Acyl carrier protein poses a mixed chemical problem: the helical face at this site sets exposed hydrophobic side chains right beside acidic and basic ones. A nanobody has to cover the greasy part without leaving the neighbouring charges buried and unpaired.

The target sequence was: MSGNLAVELAPELRNRIREIIADVLEVGPEEIREEHSFAEDFEADSLLVIEMFSRFERQLHIEIPQEELVDLDSLGTAYALIARHVTEPTGV

The starting nanobody was: QLQLVESGGGLVQAGGSMRLSCAASGSFYGFVGGWHRQAPGKQRELVAAISDERTFYDDSVKGRFTISRDNTKNTVYLQMNSLKVEDTAVYYCARYYIYNLGLSYWGQGTQVTVSS

Here is the predicted structure of the unmutated complex.
Amino acid sequence: MSGNLAVELAPELRNRIREIIADVLEVGPEEIREEHSFAEDFEADSLLVIEMFSRFERQLHIEIPQEELVDLDSLGTAYALIARHVTEPTGV
Amino acid sequence: QLQLVESGGGLVQAGGSMRLSCAASGSFYGFVGGWHRQAPGKQRELVAAISDERTFYDDSVKGRFTISRDNTKNTVYLQMNSLKVEDTAVYYCARYYIYNLGLSYWGQGTQVTVSS
């Protein structure tokens, strides 16, 4: 029951985000659920999260303010973070 | 209270080398040490980072910059070789909590100016 809200990411983009995260964590993409904590469930240190952030900017061609790094702790929060910057593109 | 003190910045000719140091009043063990830079009119960007097990480099500096850490001195270094005018920026040292980026500390920054 989805309304006409510009909130959801296209499935192709969601798959790309999942694949980037999986590659950084060195796990299969299917092993990651949206609620999994990178630190608690995959023992990721902050360096891996920083690498995810860098790859998102490069491979998705977006600019994400560094103060938003503090919110990046799961696949679900990665989707939300990227959705804010894909639906409102920088550099008009 | 944690203090981070950057040193080593200054003026250098293109093609030259420079080494930045970040001395902390506490340990980097269990934390990530990072170097960021901000050029005038640009957003601050990650340059390199180091943890107990890994390093990371931005593509623009790979092969030219090396991050290292001396845990006995609570110090993180950035060796910068083959410097370009585009590397001109204020360089900031940071320390991040290893499992949660919500607690981080930043130095005051050191200016690196690369002249042609």

All structures and outcomes here were computed rather than measured, with each mutation judged from the predicted interface. Each mutant was built on the parent, meaning the best design so far, and numbering is sequential along each chain.

With L101S in CDR3, predicted affinity held level. The leucine had lain against target S46, V49, I50 and L69, whereas the serine met only target V70. The contacts did not explain why so much hydrophobic packing could be spared. The parent kept L101.

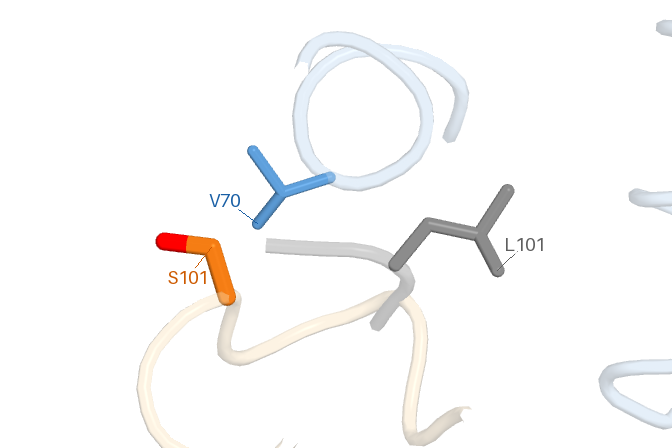
L101S is shown by target V70, with the old binder laid onto the new pose, the old side chain gray, the new one orange and target residues blue. The close-ups each come from a single predicted structure, whose polar contacts are dashed; a bond that most other predictions lack is treated as absent in the text.

V32Y/I50L sent computed binding down. Binder V32, in CDR1, had rested on target S46, and binder I50, in CDR2, had grazed target L47. The mutant could not be placed reliably on the target, so there were no new contacts to interpret.

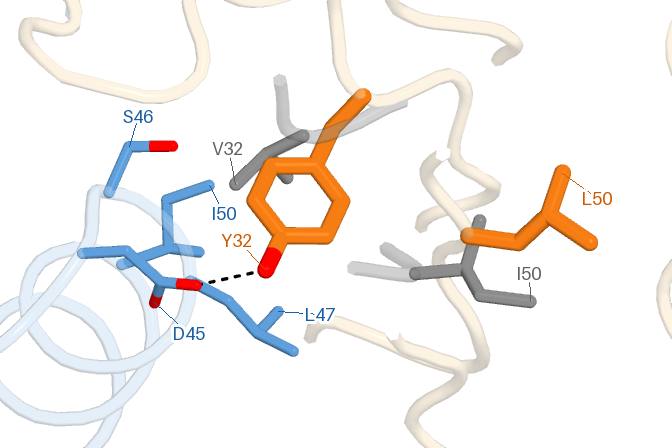
V32Y/I50L is shown with target D45, S46, L47 and I50.

S51Y/Y99E was predicted to be advantageous and became the parent. In CDR2, the serine had hydrogen-bonded to target D45 and packed against L47, which the tyrosine only brushed. In CDR3, Y99 had covered target A39, A44 and D45, while the glutamate hardly reached target S46. Both positions lost contacts, leaving the gain unexplained.

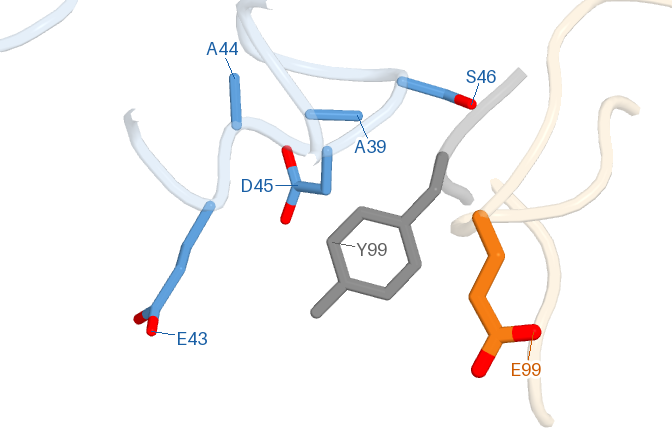
Y99E is shown with target A39, A44, D45 and S46.

Predicted affinity rose with Y51N/S104T, and both mutations were carried forward. Asparagine restored the hydrogen bond to target D45 and the packing on L47, while CDR3 position 104 had no steady contact before or after. A compact hydrogen-bond donor plausibly suited this carboxylate, although its effect was not isolated. The new pose also brought binder E53 close to the like charge of target D45.

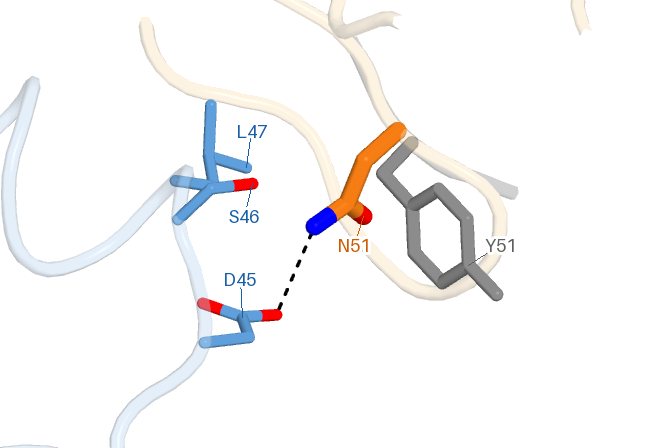
Y51N is shown with target D45, S46 and L47.

N51T/Y96H was predicted to be damaging. Threonine stayed on target L47 but lost the bond to D45. In CDR3, Y96 had spanned target I50 and L69, and the smaller, more polar histidine reached only I50. Either loss could have been responsible.

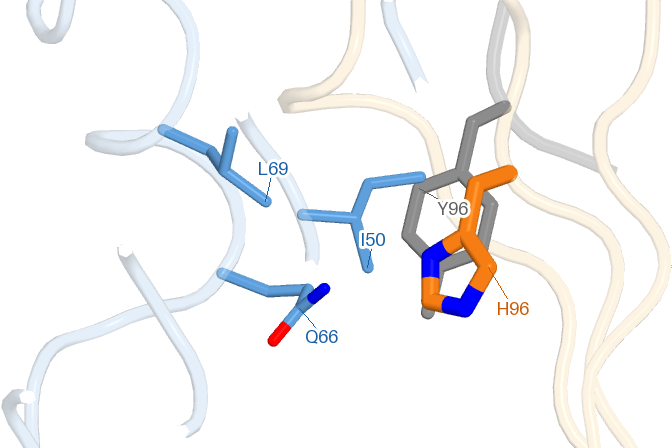
Y96H is shown with target I50, Q66 and L69.

Computed binding went down for N51R/G102Y. Arginine replaced the hydrogen bond to target D45 with a salt bridge, but gave up L47. In CDR3, the glycine had skimmed target Q66, E67, L69 and V70, and the tyrosine settled on V70. Added bulk at either position may have outweighed the new charge pair.

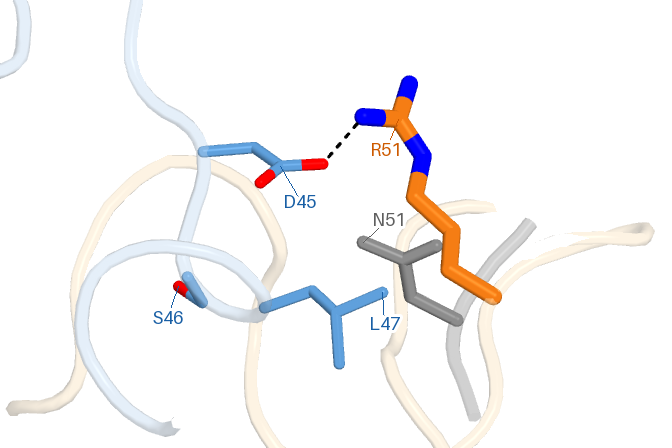
N51R is shown with target D45, S46 and L47.

E53R raised predicted affinity and joined the parent. This CDR2 glutamate had sat close to target D45, and the arginine made only glancing contact there. With no salt bridge formed, relief of charge repulsion was the likeliest explanation.

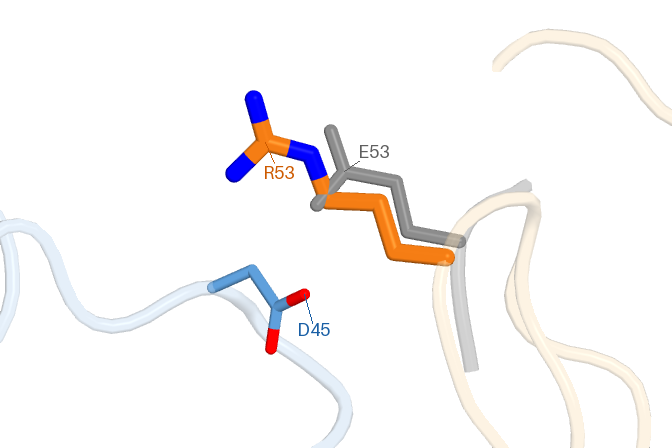
E53R is shown with target D45.

For R54K/I98A, predicted affinity fell. Binder R54, in CDR2, had formed a salt bridge with target D45 while lying across L47 and L48. Lysine kept the bridge and L48 but lost L47. In CDR3, alanine retained little of the isoleucine's contact with target S46. Reduced packing at either site could account for the drop.

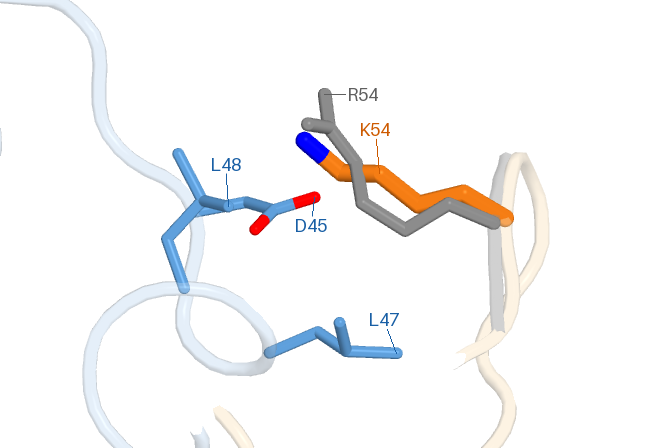
R54K is shown with target D45, L47 and L48.

I98L lowered computed binding. The isoleucine had touched target S46, and the leucine added target I50 and L69. The extra contacts did not explain the result, though the loop may have preferred a beta-branched side chain.

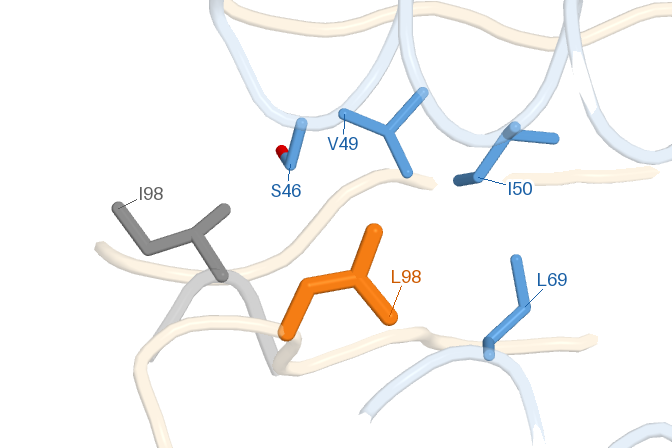
I98L is shown with target S46, V49, I50 and L69.

D58E was predicted to be tolerated, with no clear gain, so the parent kept its aspartate. That CDR2 residue had formed a salt bridge with target R58, whereas the longer glutamate simply leaned against it. The exact geometry of this pair apparently mattered little.

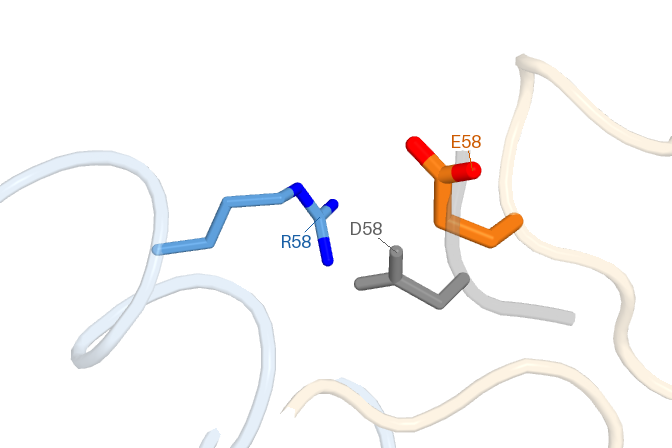
D58E is shown with target R58.

Predicted affinity fell sharply with V32Y/T55V. In this parent, binder V32 had nestled among target S46, L47 and I50, while T55 in CDR2 had only brushed target L47. No dependable pose emerged. Both mutants carrying Y32 behaved this way, suggesting that the ring was too large for the space, although it was never tried alone.

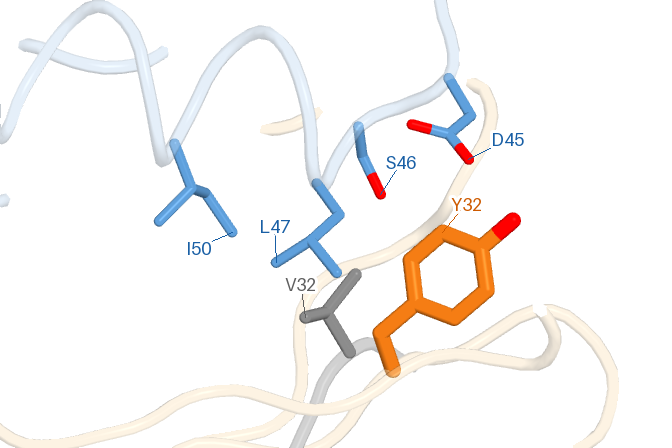
V32Y is shown with target D45, S46, L47 and I50.

I50T/L101W was predicted to be severely damaging. Binder position 50 stayed at the fringe of target L47. Tryptophan kept the leucine's contacts with target S46, I50 and L69 but traded V49 for V70, and binder Y96 came away from target L69. The indole may have crowded Y96, or the threonine may have weakened the nanobody's own packing.

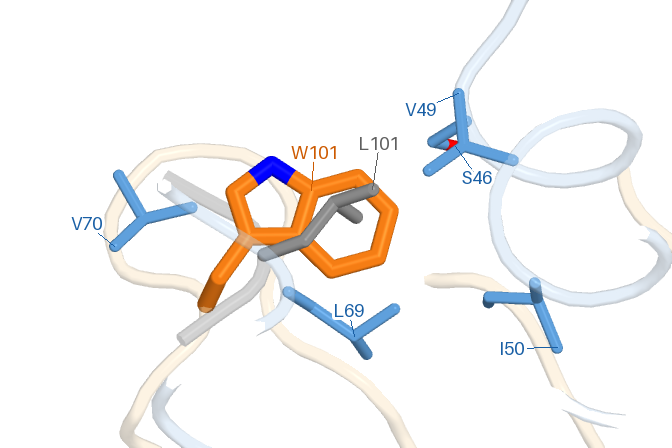
L101W is shown with target S46, V49, I50, L69 and V70.

With R54S/D58E, computed binding went down steeply. Serine scarcely reached target D45 and L47, losing the arginine's salt bridge and its packing on L47 and L48. Binder E58 preserved the bridge to target R58 this time. Since D58E alone had been tolerated, losing R54 was the probable cause.

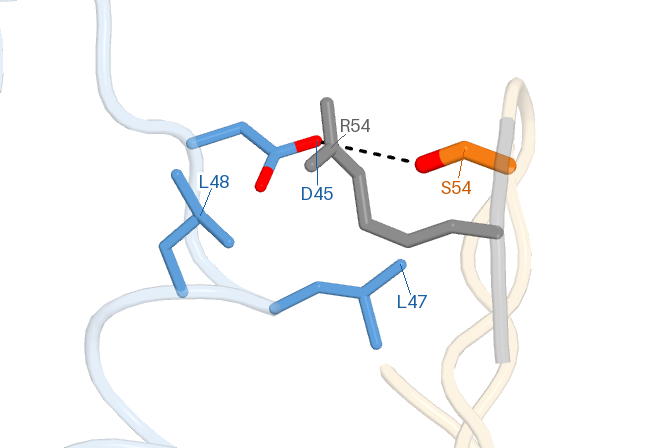
R54S is shown with target D45, L47 and L48.

I50D/D58Y brought a large fall in predicted affinity. Tyrosine exchanged the salt bridge to target R58 for a hydrogen bond and packing. Binder D50, like the isoleucine, hardly met target L47. The cost could have come from the lost charge pair, from putting a charge at a hydrophobic position, or both.

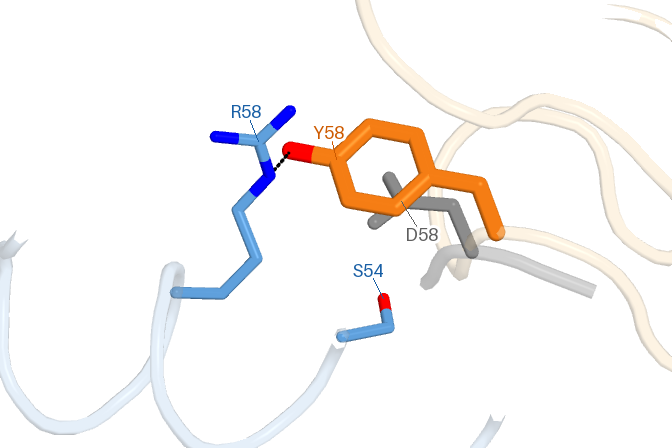
D58Y is shown with target S54 and R58.

On its own, I50L was predicted to be damaging. Both side chains made only marginal contact with target L47, but binder V32 lost its hold on target S46. Every mutant that replaced binder I50 had fared worse, so I suspect it supported the binding surface from within the nanobody.

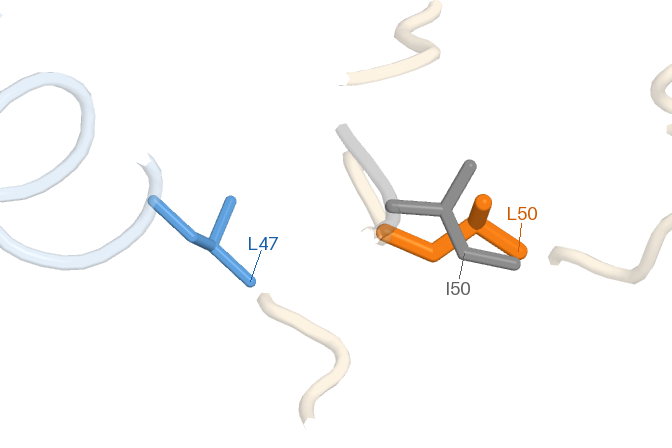
I50L is shown with target L47.

Computed binding dropped with R53K/Y96I. Lysine, like arginine, only grazed target D45. Isoleucine kept target I50 but lost L69, as histidine had. CDR3 also rearranged, with I98 moving onto target V49, I50 and L69 while binder L101 left target S46, V49 and I50. This hinted that the tyrosine's reach helped organize the loop.

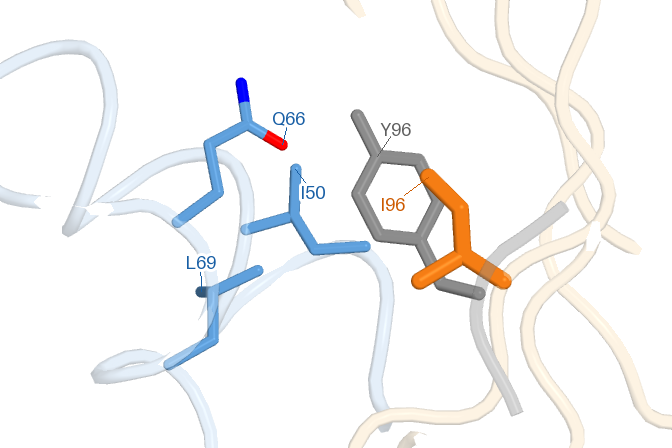
Y96I is shown with target I50, Q66 and L69.

Y29T/Y97A raised predicted affinity and became the parent. Neither position, in CDR1 and CDR3 respectively, had a lasting target contact before or after. Elsewhere, framework E45 gained contact with target R58, and binder V32 lost target S46. The benefit was presumably indirect and could not be assigned to either mutation.

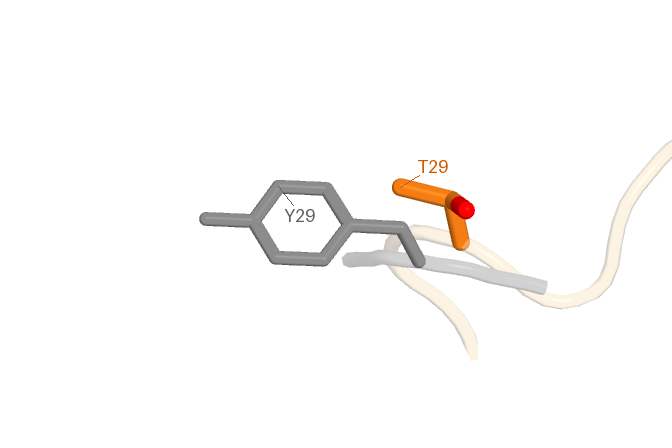
Y29T is shown with no target residue near enough to draw.

The best design overall carried Y29T/S51N/E53R/Y97A/Y99E/S104T. Its computed binding was far better than that of the starting nanobody, and its interface was predicted with moderate confidence.

Its sequence was: QLQLVESGGGLVQAGGSMRLSCAASGSFTGFVGGWHRQAPGKQRELVAAINDRRTFYDDSVKGRFTISRDNTKNTVYLQMNSLKVEDTAVYYCARYAIENLGLTYWGQGTQVTVSS

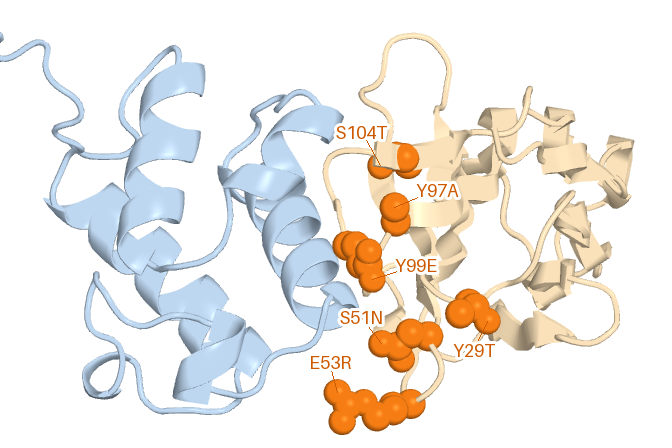
The whole final complex is shown with the target pale blue, the binder pale orange and side chains that differ from the start as orange spheres.

Around target D45, L47 and L48, the predictions favored binder residues that combined polar bonding with packing: asparagine at 51 and arginine at 54, along with arginine over glutamate at 53. On the hydrophobic patch, they favored a compact valine at binder 32 and a tyrosine at 96 long enough to span target I50 and L69. Binder L101 also covered this patch, though serine was tolerated. Target R58 was met by two acids, binder E45 and D58, with glutamate acceptable at 58.

The predictions also favored keeping isoleucine at binder 50 and 98, where even leucine was damaging. They argued against shortening R54 to serine or leaving an acid at 53, and, less certainly because the mutations came in pairs, against large aromatics at binder 32 and 101.